Side-chain preferences of a minibinder against ribosomal protein bS6

A lone tryptophan sits among the strands of bacterial small ribosomal subunit protein bS6, on a surface that mixes hydrophobic and charged side chains. This surface is the target of a helical, 94-residue minibinder.

Target sequence: MTKGGKMLNKYESMVVITPTLSEENAKKENESIKDFIKKNGGEILNSDEWGKKRLAYQINKFKEGYYFINYFTLDSTKLTKLDRFYKLHEYVIRNNILTK

Starting binder: SPKLSDKLLDRMADSMVRSDGGPYSEEERQVYKELFRGFNGVSLKELKKISDDAEKTLKLVEKILRSRGISPSALSPDDQQQALMNFIMVMKNQ

A model of the two together, with the target as the first chain:
Amino acid sequence: MTKGGKMLNKYESMVVITPTLSEENAKKENESIKDFIKKNGGEILNSDEWGKKRLAYQINKFKEGYYFINYFTLDSTKLTKLDRFYKLHEYVIRNNILTK
Amino acid sequence: SPKLSDKLLDRMADSMVRSDGGPYSEEERQVYKELFRGFNGVSLKELKKISDDAEKTLKLVEKILRSRGISPSALSPDDQQQALMNFIMVMKNQ
Repeated sequence: MTKGGKMLNKYESMVVITPTLSEENAKKENESIKDFIKKNGGEILNSDEWGKKRLAYQINKFKEGYYFINYFTLDSTKLTKLDRFYKLHEYVIRNNILTK
Repeated sequence: SPKLSDKLLDRMADSMVRSDGGPYSEEERQVYKELFRGFNGVSLKELKKISDDAEKTLKLVEKILRSRGISPSALSPDDQQQALMNFIMVMKNQ
């Protein structure tokens, strides 16, 4: 998929956001992630909110997390930048990125 | 059940190993592939229901892994849960 002359691939990504935020603020953090993708030339195709779920094991003392699934396009050269954004994000406690 | 190709299995397994930040392990990759194959034998509707209960999730994963000769200790409980969530995410859109 090409947008603006760039080679864009499709991705699925799961993000788990800290339970210390309200559901509204967790949603705002996922909106910030979508904005970052758009700023890097991507397009948001869909976004699902799976809600707050109990974790099977503690992640940094947390027993719950808010699950968001984003479906998007992005230039493959920007994946490292997105991965770093996730890893440096104060409120993201777990993530993945999967090529469609 | 949706068709689970070898290519899709590889991509899902690779995403688990890489997301841990640890070294790429062929042994761990194969454990995830066997687990995903096991999940594929259960309806997506039932998997979604199980995923709402962390203890039921771990029991399902243990059952699958042991039936394939793999100790549940091969994956942390967090990774076991994440594997189910990733499988549901992927298969929902197949």

All structures and changes in binding described here are predicted, not measured. Each design modifies the current lead, the best binder up to that point. Residues belong to the binder unless assigned to the target.

1. Valine in place of Gln81 and isoleucine in place of Met85: predicted binding deteriorates sharply versus the starting design. Gln81 hydrogen-bonds to the backbone of target Arg54 and Ala56, while Met85 lies against target Met14, Trp50, Lys53 and Tyr67. The shorter, branched replacements may reach neither patch, although the variant cannot be placed reliably.

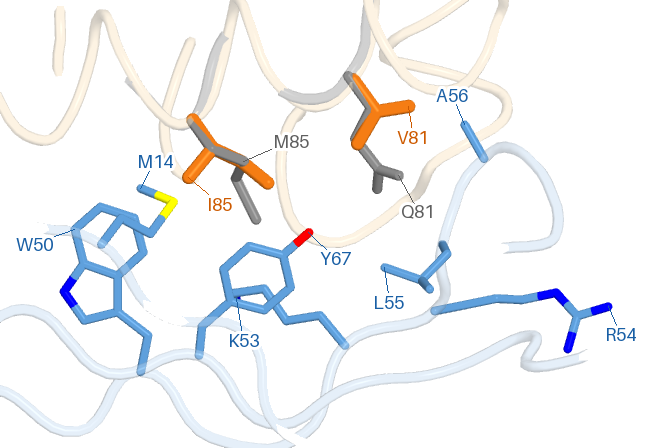
Valine and isoleucine (orange) in place of Gln81 and Met85 (gray), overlaid on the earlier pose near target Trp50 and Ala56 (blue). Dashes in these pictures mark polar contacts in a single prediction; the description keeps to bonds found in a majority of the models.

2. Incorporating phenylalanine in place of Gln82 is predicted to boost affinity greatly, and this design becomes the current lead. Glutamine touches only target Arg94, whereas the ring also reaches target Met14, Val16, Asn95 and Asn96, probably burying more of the strand surface. Ser15 gains a hydrogen bond to target Asn96.

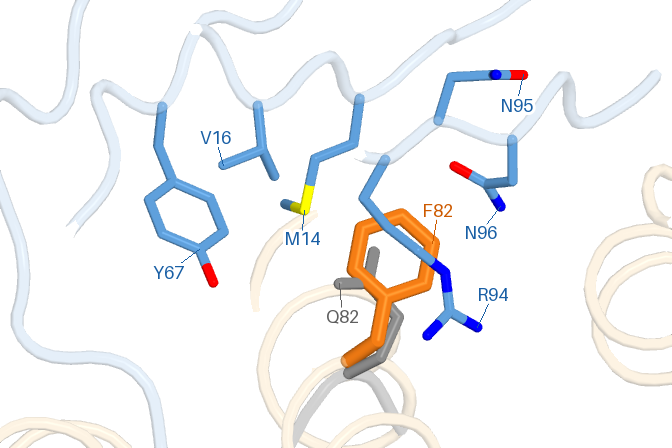
Phenylalanine in place of Gln82, with target Met14, Val16 and Arg94.

3. Against the current lead, the design with tryptophan in place of Ala54 and serine in place of Asp79 wins on predicted affinity, and both substitutions are kept. Alanine meets only target Ala56, but the broad indole spans target Arg54 to Tyr57. Ser79 replaces a salt bridge to target Arg94 with a hydrogen bond, while Asp20 gains a bridge there. Either substitution could be responsible.

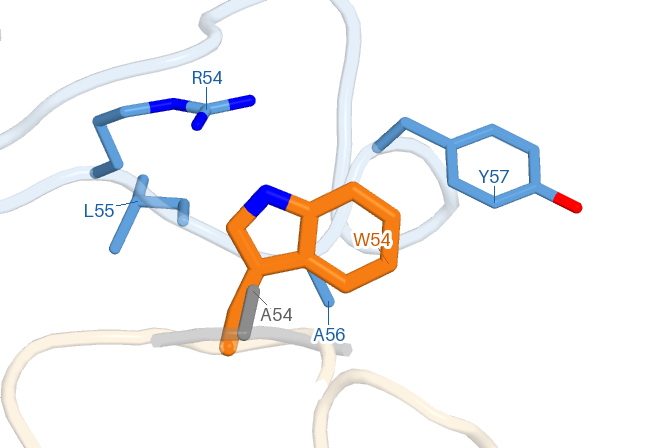
Tryptophan in place of Ala54, with target Arg54 to Tyr57.

4. Versus the current lead, a design with glutamate in place of Pro77 and leucine in place of Asn86 is expected to bind far worse. Glutamate gives up proline's contact with target Gln58. Leucine still touches target Asn96 but cannot hydrogen-bond to it as asparagine does.

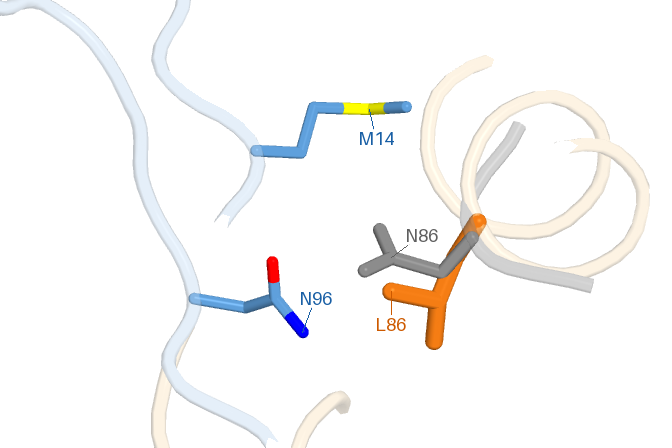
Leucine in place of Asn86, with target Met14 and Asn96.

5. Modelling phenylalanine in place of Arg18 and serine in place of Asp78 suggests much poorer binding. Position 18, previously without a steady partner, now meets target Leu79, Asp83 and Ile97. However, position 78 loses its salt bridge to target Arg94, and Arg11, Met12 and Ser15 lose existing contacts, which may outweigh the first helix's new backbone hydrogen bonds.

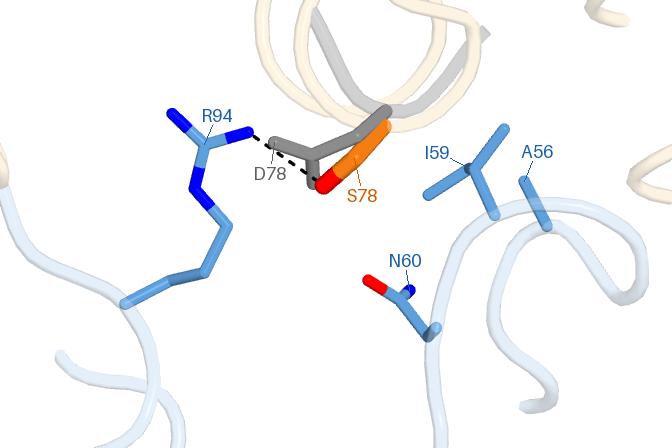
Serine in place of Asp78, with target Ile59 and Arg94.

6. Lysine in place of Pro77 and serine in place of Phe82: computed binding falls steeply. Contact with target Gln58 disappears. Serine hydrogen-bonds to target Arg94 but leaves the ring's other partners, target Met14, Asn95 and Asn96, so a polar bond seems a poor exchange for broad packing.

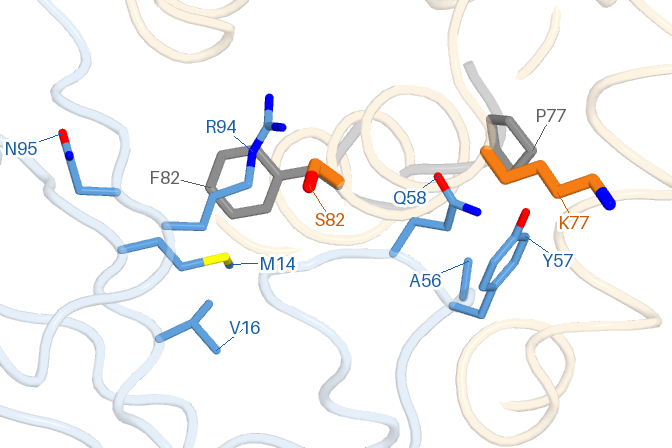
Lysine and serine in place of Pro77 and Phe82, with target Met14, Gln58 and Arg94.

7. Incorporating asparagine in place of Ser19 and arginine in place of Lys92 is predicted to reduce affinity. Position 19 trades hydrogen bonds with target Arg94 for one to the backbone of target Asn95. Arginine keeps the salt bridge to target Asp48 and adds another to target Glu12, but Asn93 parts from target Tyr71. The extra charge pairing apparently does not compensate.

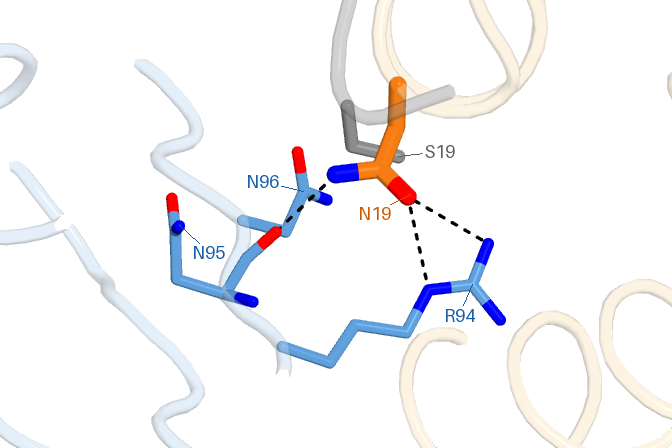
Asparagine in place of Ser19, with target Arg94, Asn95 and Asn96.

8. Against the current lead, the design with tryptophan in place of both Asp78 and Gln81 loses heavily on predicted affinity. No dependable pose emerges. Bulky rings plausibly disrupt both the salt bridge from Asp78 to target Arg94 and the hydrogen bonds from Gln81 to the target backbone.

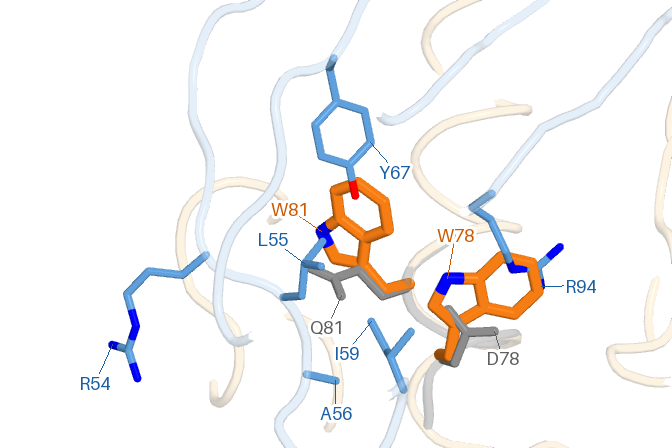
Tryptophans in place of Asp78 and Gln81, overlaid on the earlier pose near target Ala56, Ile59 and Arg94.

9. A design with glutamine in place of Asp52 and methionine in place of Asp78 is expected to bind much worse than the current lead. The aspartates' salt bridges to target Lys53 and Arg94 vanish. Methionine rests against target Leu55, Ile59 and Arg94, but these basic patches may prefer acidic partners.

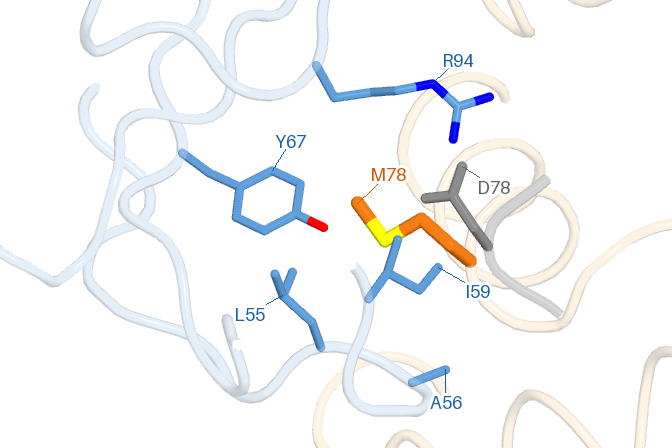
Methionine in place of Asp78, with target Leu55, Ile59 and Arg94.

10. Modelling isoleucine in place of Arg11 and phenylalanine in place of Gln81 suggests far weaker binding. Both original side chains hydrogen-bond to the target backbone, Arg11 at target Thr99, and neither replacement can. The ring's contacts with target Lys53, Leu55 and Tyr67 seem insufficient to offset this.

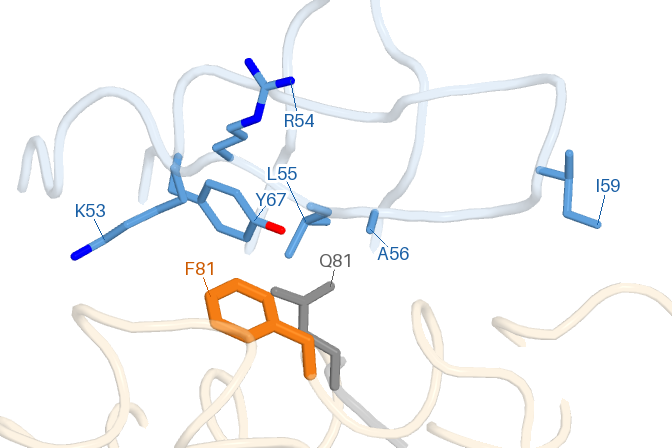
Phenylalanine in place of Gln81, with target Lys53, Leu55 and Tyr67.

11. Threonine in place of Pro77 and tryptophan in place of Lys92: predicted binding deteriorates greatly. Threonine preserves contact with target Gln58, but tryptophan only grazes target Asp48, lysine's salt-bridge partner. Ser19 also loses its hydrogen bonds to target Arg94, so the cost may extend beyond the substituted positions.

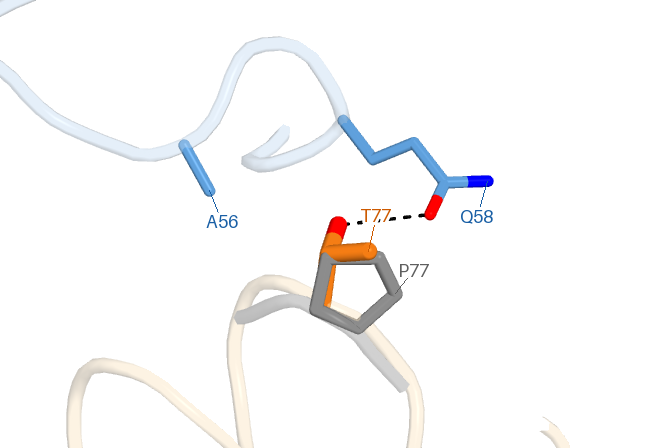
Threonine in place of Pro77, with target Ala56 and Gln58.

12. Incorporating isoleucine in place of Trp54 and glutamate in place of Phe82 is predicted to reduce affinity severely. The complex is too uncertain for contacts to be assigned. Likely causes are the removal of both rings and the introduction of charge near hydrophobic target Met14.

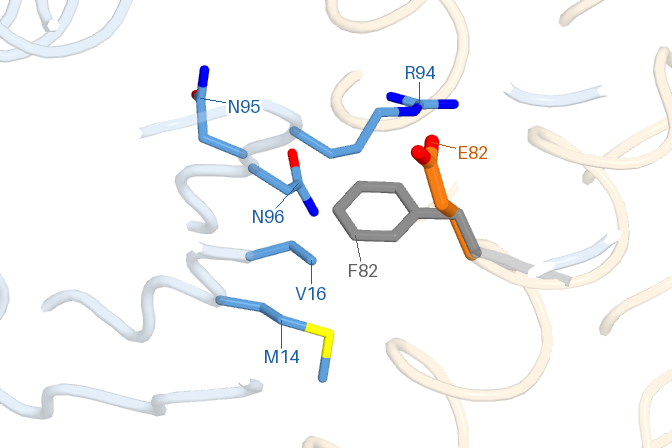
Glutamate in place of Phe82, overlaid on the earlier pose near target Met14 and Arg94.

13. Against the current lead, the design with glutamate in place of Leu8 and glutamine in place of Lys92 wins on computed affinity, and both substitutions carry forward. Position 8 has no steady target contact before or after. Gln92 abandons the salt bridge to target Asp48 and merely brushes target Trp50, while Asn93 loses its hydrogen bond to target Tyr71. These contacts do not explain the gain.

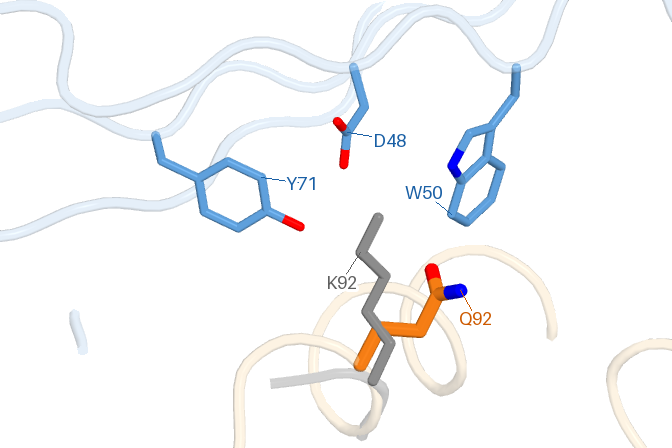
Glutamine in place of Lys92, with target Asp48, Trp50 and Tyr71.

14. Versus the current lead, a design with tyrosine in place of Gln81 and leucine in place of Met89 is expected to bind far worse. Leucine retains most of methionine's partners, including target Met14, Trp50 and Ile69. Tyrosine touches target Leu55 without glutamine's hydrogen bonds to the backbone, a plausible cause that this pairing cannot isolate.

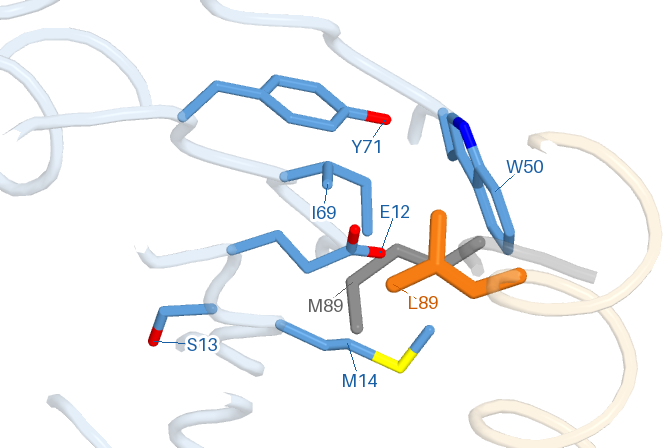
Leucine in place of Met89, with target Met14, Trp50 and Ile69.

15. Modelling leucine in place of Asp78 and isoleucine in place of Phe82 suggests much poorer binding, with no trustworthy pose. In the current lead, Asp78 touches target Ile59 and Phe82 covers the strands around target Met14. Hydrophobic character alone may not replace a flat ring.

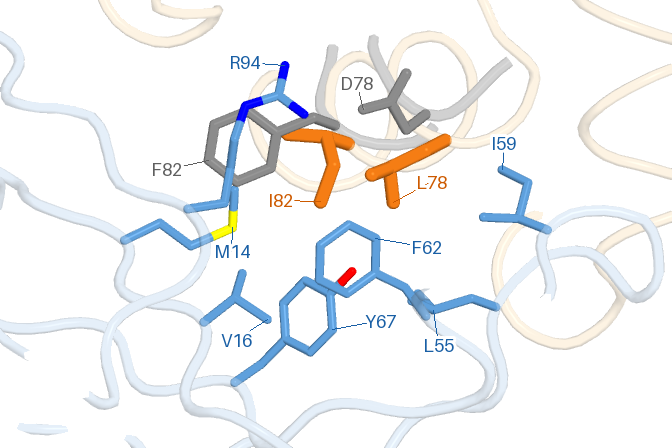
Leucine and isoleucine in place of Asp78 and Phe82, overlaid on the earlier pose near target Met14, Ile59 and Arg94.

16. Valine in place of Asn86: predicted binding drops sharply. The hydrogen bond and packing with target Asn96 disappear, the binder shifts, and Ser19 loses its hold on target Arg94 and Asn96. This single substitution, consistent with the earlier leucine design, suggests that the amide helps position the binder.

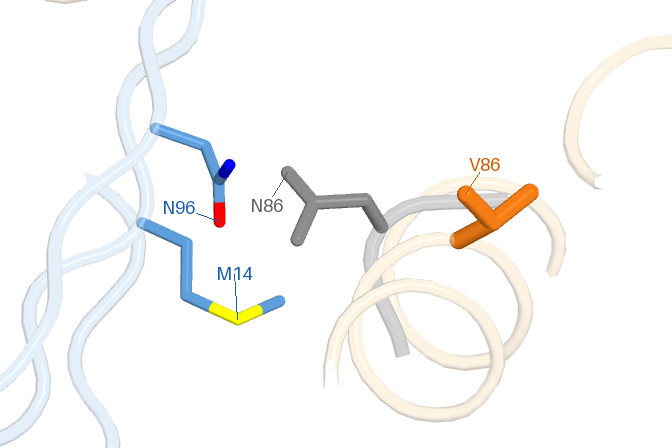
Valine in place of Asn86, with target Met14 and Asn96.

17. Incorporating aspartate in place of Ser79 and tryptophan in place of Gln92 is expected to reduce affinity greatly. Aspartate restores a salt bridge to target Arg94, but Ser19 loses its hydrogen bonds there, as in the other Trp92 design. The indole only skims target Asp48 and Tyr71, apparently adding bulk with little burial.

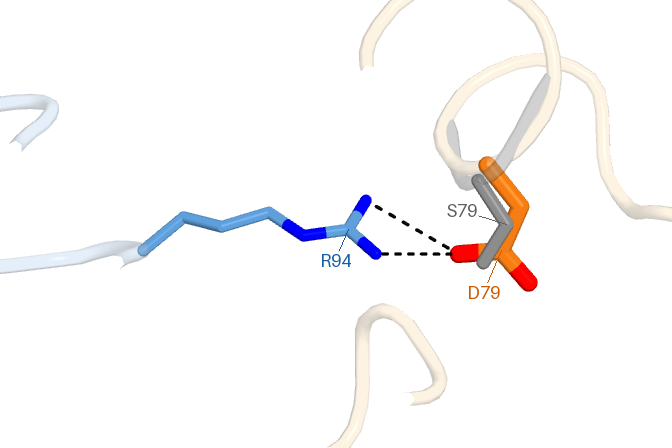
Aspartate in place of Ser79, with target Arg94.

Design 13 is the best overall and is predicted to bind far better than the start, with a confidently modelled interface. It carries the new residues Glu8, Trp54, Ser79, Phe82 and Gln92.

Final binder: SPKLSDKELDRMADSMVRSDGGPYSEEERQVYKELFRGFNGVSLKELKKISDDWEKTLKLVEKILRSRGISPSALSPDSQQFALMNFIMVMQNQ

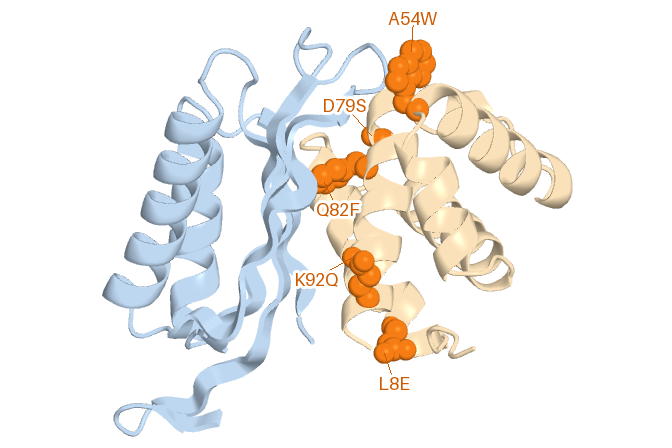
The final complex, with the target pale blue, the binder pale orange and side chains that differ from the start as orange spheres.

The predictions favor an interface built around the binder's fifth helix. The clearest evidence, from single substitutions, supports an aromatic ring at 82 over target Met14 and Arg94, and a hydrogen-bonding asparagine at 86 facing target Asn96. Paired substitutions point more tentatively to glutamine at 81 for the target backbone, tryptophan at 54 along the same loop, and flexible methionines at 85 and 89 against target Trp50. Acidic or small polar residues appear to suit the basic patches, with Asp52 at target Lys53 and Ser19, Asp20 and Ser79 around target Arg94.

The predictions disfavor designs that exchange polar side chains at 78, 81 or 86 for hydrophobic ones, remove the ring at 82, replace Pro77 or put tryptophan at 92. An added salt bridge or nonpolar contact need not improve predicted binding when existing hydrogen bonds are lost alongside it.